# Fitting a minibinder to XisI, swap by swap

The target was the bacterial protein XisI. Its site combined a helix bearing aromatic, alanine and acidic side chains with neighboring polar loops.

Target sequence: MEEVSRLRNIIEKVLREHAEFYRAANAQHSDENMVEVVFDREGDHYVLFNIAWEGYQRTHYTVVHLDIIGGKIWIQKDSTEEGVATDLEKYGVPKDKIVLAFKSPALRKYTEYAAA

Starting binder, 83 residues: GLPPGVSYVRIITIDPRLKARIRRAVKEAKRKAETEEELIEALLEILRSSKSNSTIAVRIGNRIVVVSKEGDEVSARIFYLDQ

Predicted starting complex, target first:
Amino acid sequence: MEEVSRLRNIIEKVLREHAEFYRAANAQHSDENMVEVVFDREGDHYVLFNIAWEGYQRTHYTVVHLDIIGGKIWIQKDSTEEGVATDLEKYGVPKDKIVLAFKSPALRKYTEYAAA
Amino acid sequence: GLPPGVSYVRIITIDPRLKARIRRAVKEAKRKAETEEELIEALLEILRSSKSNSTIAVRIGNRIVVVSKEGDEVSARIFYLDQ
């Protein structure tokens, strides 16, 4: 219970920091850029998404999607250049509490992180 | 090496091969630079050699540095974060 609450706080902090970073990086492309987080603490779903215009091209995608499942952080999607797992580790989340869910279950055993 | 304040990196370009080259060059620049100024100059140089419009954003402590190439012009902007 206390550990899950700690994980929620870390996730929200990391995703808000990324959102702020993404907003700054988009400042030169459009006033209609939208970089936002959606936090569902009841279901433990945490999403950062990016919406931007690049000329006539509309971009809309999930940057990061994290879930808390079984007391571990499942990284369902991660479009960051250096990986959000290392950000979580910097805030004290141990590797065995992180699942690289975007990798197939068979390949997770070759990582330093939890398989499930 | 560079003070431990460098975190988050974002690379924006439409060419996947150029993006991969920039990513490798940014990683090397982060490893080699001993000051923020050296890192920014290295990022500017990476973009000067770029074939197409590109943007590199990095977070350094309470600052976000955005380096861009648009046409032949390369520039840097710095945003300060209040924390």

Structures here were computed, and every verdict on binding is a prediction from those models, not a measurement.

Initially, the binder's strands lay against the target helix, with binder residues Y8, R10, A57, R59 and I64 gathered around target F21. On the binder's first helix, K19 and R23 formed salt bridges with target E81, and K30 with target E82. Each step altered the current lead, meaning the best design so far.

## The strands facing target F21 and E81

Step 1 made the swap V58→A in the binder's second strand, and predicted binding was weaker. Valine had only grazed target F21, yet the variant could not be placed reliably. The larger side chain may have supported the binder's own fold.

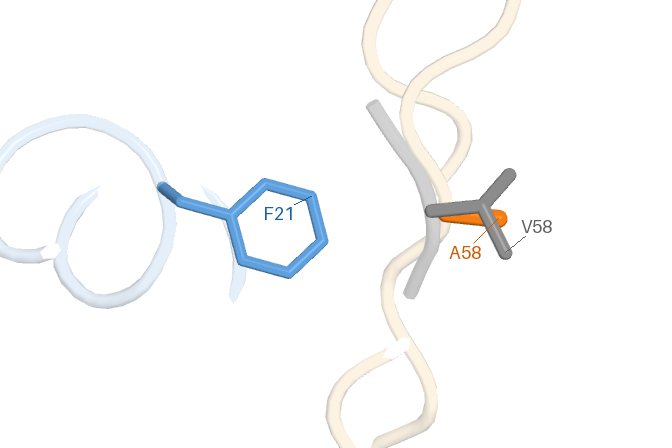
V58→A beside target F21, with the old side chain in gray, the new one in orange and the target in blue. These views use one predicted model apiece and draw its polar contacts as dashes; only those that persist from model to model count as bonds in the text.

Next door, A57→Y gave a poorer predicted binder in step 2. Alanine had nestled against target F21 and A25, whereas tyrosine yielded no dependable binding arrangement. Its ring probably needed more room than the helix allowed.

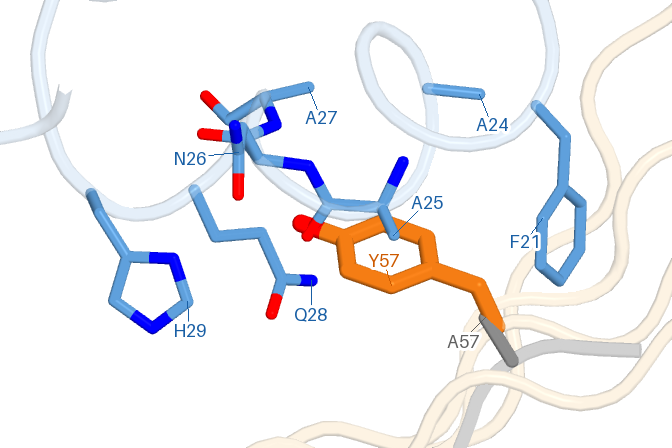
A57→Y laid onto the earlier design's pose, near target F21, A25 and Q28.

Step 3 tried I11→M in the first strand and was predicted to be damaging. Isoleucine had rested against target E81; with methionine, the binder's placement was uncertain. Losing a branched, strand-favoring residue may have mattered. The starting design remained the current lead.

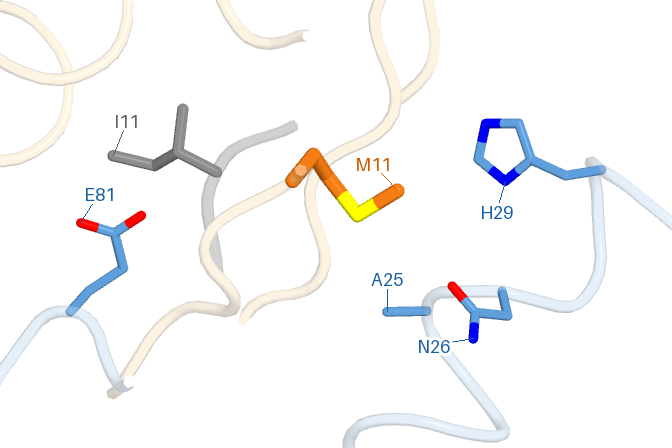
I11→M laid onto the earlier design's pose, with target A25, N26, H29 and E81.

## The first strand and its surroundings

Step 4 combined Y8→M/I14→R, and predicted binding was much stronger. In the first strand, methionine kept tyrosine's contacts with target E17, H18 and F21, but not its hydrogen bond to E17 or its contact with D87. In a binder loop, R14 formed a salt bridge with target E54, where isoleucine had lacked a steady partner. Flexible nonpolar packing, the new charge pair or both could have helped. This became the current lead.

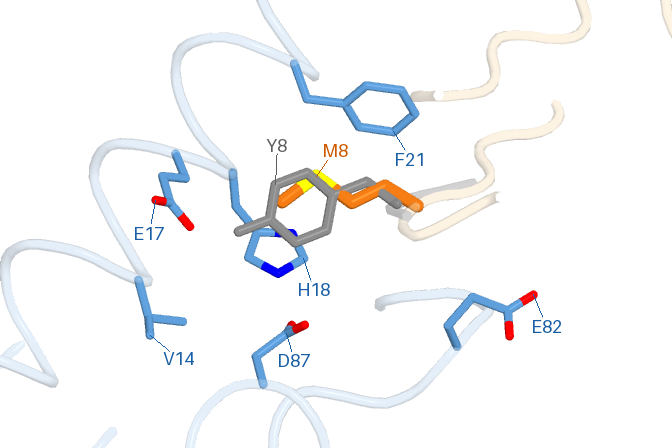
Y8→M among target E17, H18, F21 and D87.

With M8→F/E70→H, step 5 produced a far poorer predicted binder. Phenylalanine touched the same target residues as methionine, while third-strand position 70 lost a glancing contact with target H29. Binder V66 and F79 also lost contacts with the target's helix alanines, so a rigid ring may have shifted the sheet, although neither swap was tested alone.

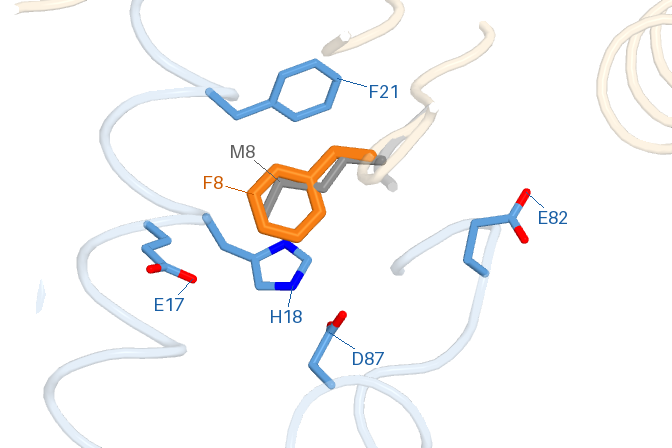
M8→F beside target E17, H18 and F21.

M8→L/S68→T, in step 6, was predicted to be severely damaging. Leucine sat by target E81 and E82 instead of the helix, and third-strand T68 lacked serine's hydrogen bond to target Q28. Binder V9 moved onto target F21 as binder R10 left it, suggesting that the first strand had slid across the site.

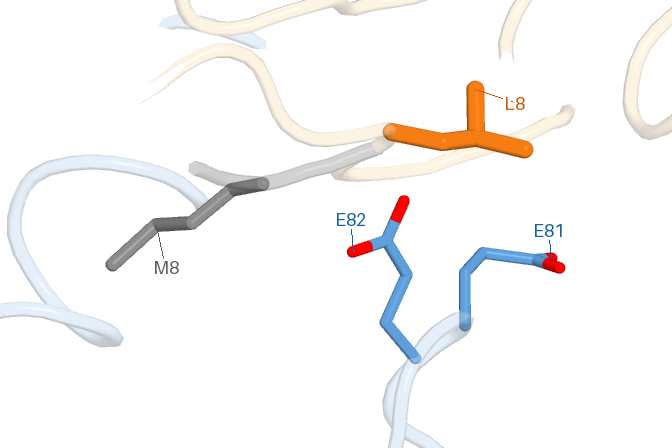
M8→L near target E81 and E82, with the old binder laid onto the new pose.

Step 7 introduced V9→L, and predicted binding weakened. Valine had touched both target E81 and E82, while leucine kept only E81, though binder R14 gained a hydrogen bond to target Q57. Compact valine apparently fitted this target loop better.

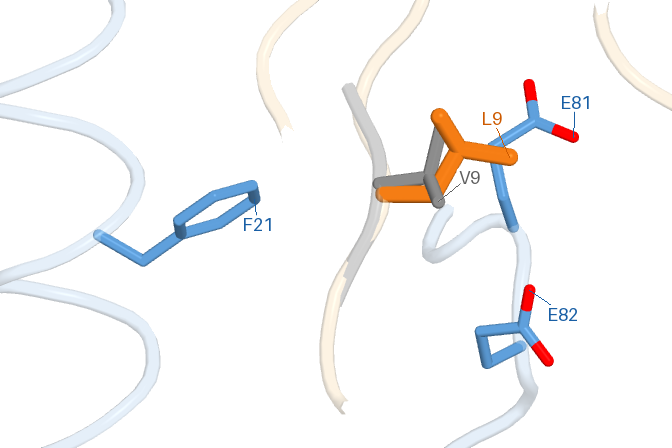
V9→L with target F21, E81 and E82.

Step 8 paired R14→G/A57→Y, giving a much poorer predicted binder. The swaps removed the arginine that had reached target E54 and put a ring where alanine had met target F21 and A25. No trustworthy complex emerged. Crowding was again plausible, but glycine's share could not be separated.

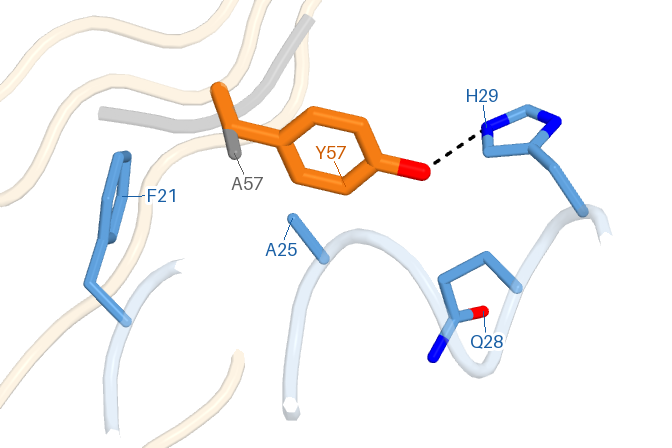
A57→Y facing target F21, A25, Q28 and H29.

## Along the target helix, from E20 to H29

In step 9, D82→S near the binder's tail was predicted to be advantageous. Aspartate had made no lasting target contact, whereas serine engaged target E20 through both backbone and side-chain hydrogen bonding. Trading a negative charge for a hydroxyl probably eased the approach to this glutamate. S82 joined the current lead.

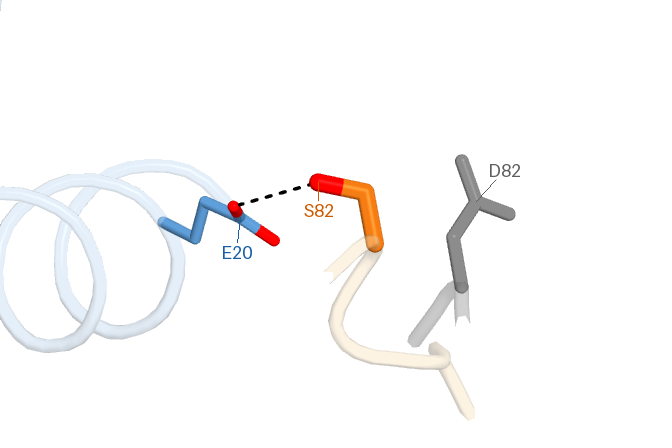
D82→S next to target E20.

Step 10 brought V9→L/R10→L/F79→Y, and predicted binding was weaker. L9 again missed target E82. L10 still lay against target F21 and Y22, but could not reproduce arginine's hydrogen bonds to target N26 and the Y22 backbone. Fourth-strand Y79 preserved contact with target A24 and A27, making the first-strand swaps the likelier cause.

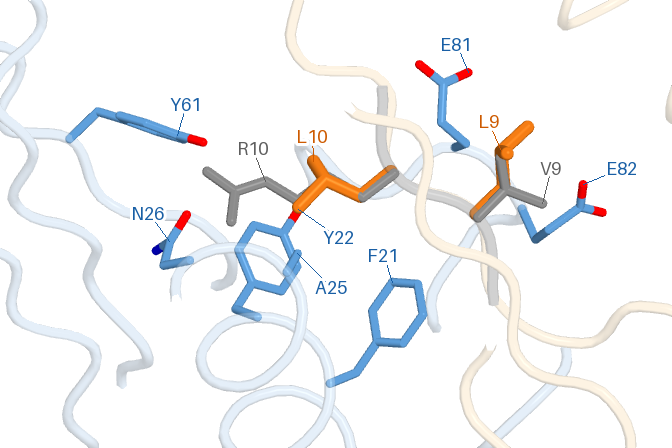
R10→L and V9→L with target F21, Y22, N26, E81 and E82.

S52→L/T55→V/F79→Y made a better predicted binder in step 11. Loop position 52 had no steady target partner before or after. In the second strand, valine settled against target H29, which the similarly sized but more polar threonine had only brushed. Y79 kept target A24 but lost A27. Meanwhile, binder R10 gained contact with target A25 and switched a hydrogen bond from the target's Y22 backbone to Y61. Closer nonpolar packing may have helped, though no single swap could be credited. All three entered the current lead.

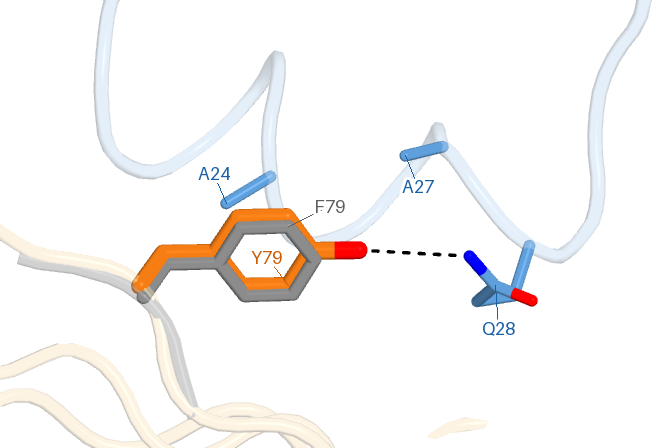
F79→Y beside target A24, A27 and Q28.

## The first and fourth strands

Step 12 tested V9→S/R77→M, and predicted binding was far weaker. Serine hydrogen-bonded to target E82 but gave up valine's contact with E81. In the fourth strand, methionine lost arginine's contact with target Q28. Binder I12 also left target A25 and H29, so the new bond seemingly could not repay the lost packing.

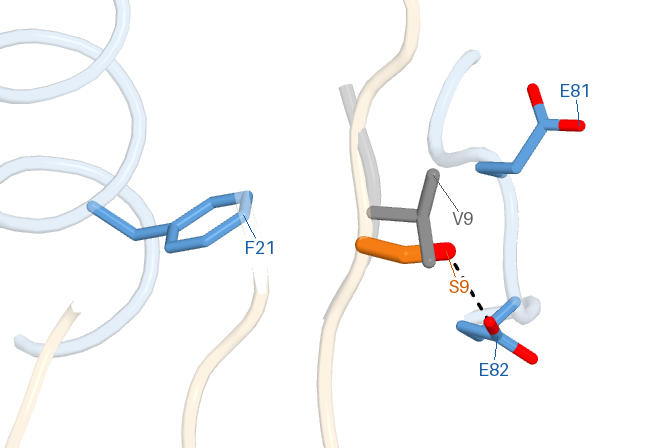
V9→S near target F21, E81 and E82.

R10→M alone, in step 13, was predicted to be highly damaging. Methionine retained contact with target F21, Y22 and A25, but the hydrogen bond to target Y61 disappeared, as did binder I12's contact with target H29. Arginine appeared to do two jobs, packing with its long stem and bonding with its charged tip, and methionine could do only the first.

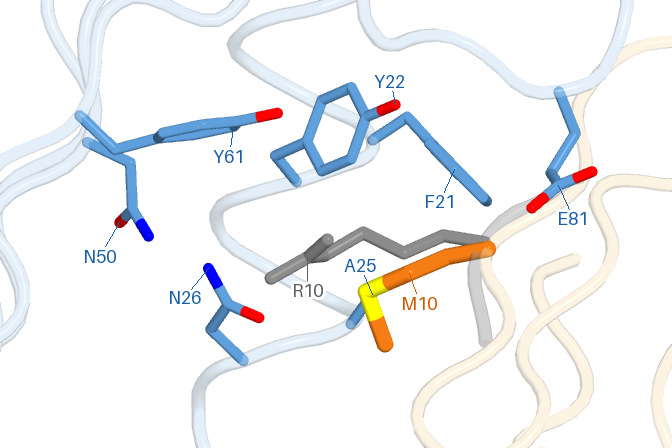
R10→M among target F21, Y22, A25 and Y61.

Step 14, M8→Q/K19→R/R77→A, yielded a much poorer predicted binder. Glutamine hydrogen-bonded to target H18 and stayed on F21 but left E17. Helix position 19 lost its faint contact with target E81, and A77 fell short of target Q28. Binder R14 regained its salt bridge to target E54, while binder R10 lost target A25 and Y61. Added polarity at position 8 was one of several possible causes.

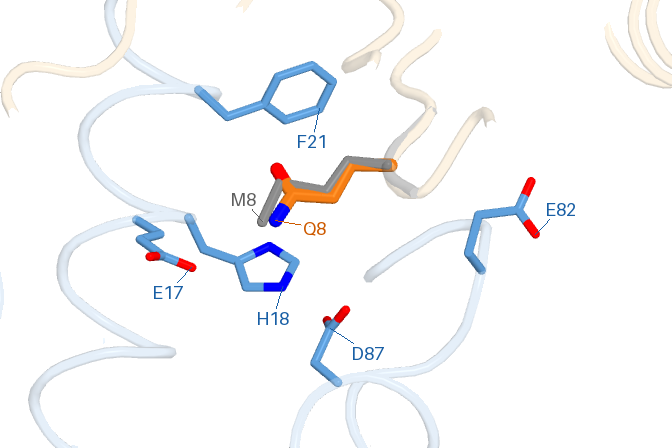
M8→Q with target E17, H18 and F21.

After M8→E in step 15, predicted binding was much weaker. Glutamate kept target H18 and F21 and hydrogen-bonded to the target's E81 backbone, but lost E17 and brought its negative charge close to target D87. Binder R10 again lost target A25 and Y61. Repulsion in this acidic neighborhood was a likely explanation.

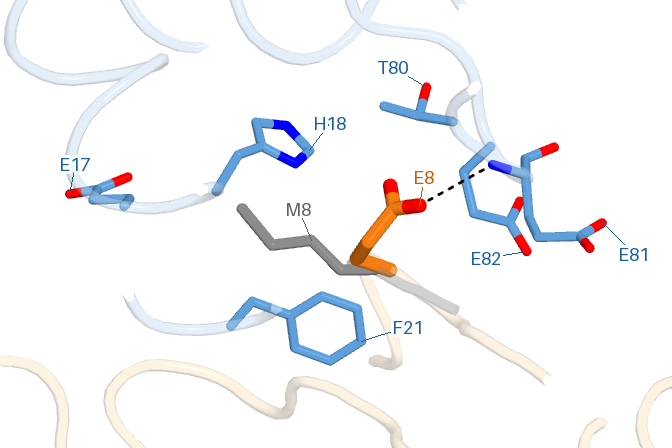
M8→E beside target E17, H18, F21 and E81.

## Around target E20 and F21

Step 16 placed L81→M in the binder's tail and was predicted to be tolerated, with binding about unchanged. Methionine kept leucine's contact with target E20 and also reached E17. The extra reach brought no evident benefit, so the current lead kept leucine.

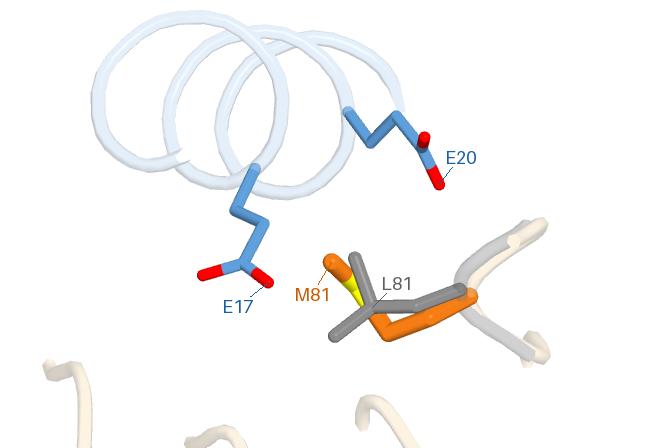
L81→M alongside target E17 and E20.

Step 17 combined R10→G/A57→E/Y79→F and gave a far poorer predicted binder, with no reliable placement on the target. Glycine removed the side chain that had engaged target F21, Y22, A25 and Y61. Glutamate added bulk and charge where alanine had met target F21 and A25. Either seemed more disruptive than restoring phenylalanine opposite target A24, though the effects were not separated.

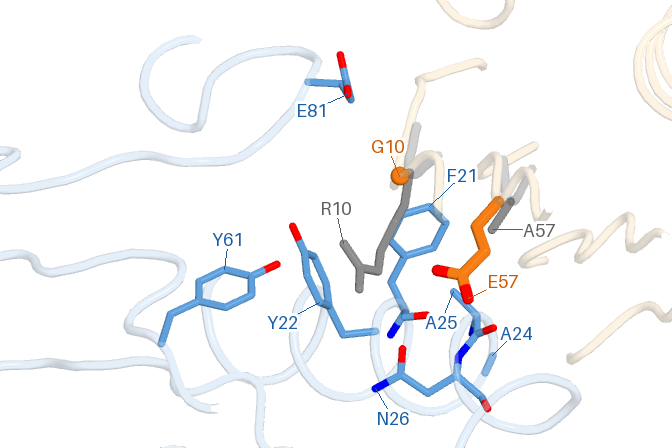
R10→G and A57→E laid onto the earlier design's pose, near target F21, Y22, A25 and Y61.

## The whole interface

The best design came from step 11 and carried Y8→M/I14→R/S52→L/T55→V/F79→Y/D82→S. Its interface was modeled with confidence, and its predicted binding was much stronger than the starting design's.

Final sequence: GLPPGVSMVRIITRDPRLKARIRRAVKEAKRKAETEEELIEALLEILRSSKLNSVIAVRIGNRIVVVSKEGDEVSARIYYLSQ

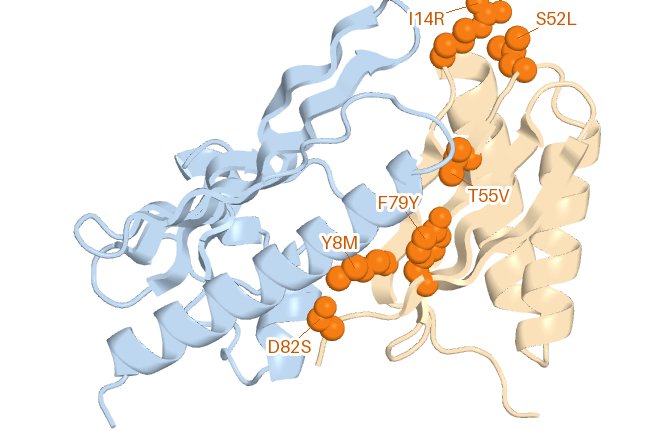
The final complex, with the target in pale blue, the binder in pale orange and side chains that differ from the start as orange spheres.

The predictions favored a close, largely nonpolar fit over target F21, A24 and A25, supplied by binder A57, I64 and V66, with an aromatic residue at 79 and with I12 and V55 against target H29. In the binder's first strand, they favored flexible methionine at 8, compact valine at 9 and an arginine at 10 that both packed and hydrogen-bonded.

Around that center, the preferred design met the target's acids with positive or neutral polar groups: binder R23 with target E81, K30 with E82, R59 with E17, and S82 with E20. Binder R14's salt bridge was absent from the final interface, leaving its value uncertain.

The predictions argued against bulk at binder position 57, trimming V58, methionine at 11, negative charge at 8 or 82, and removing R10's polar tip. They also disfavored designs that gained a hydrogen bond while giving up established packing.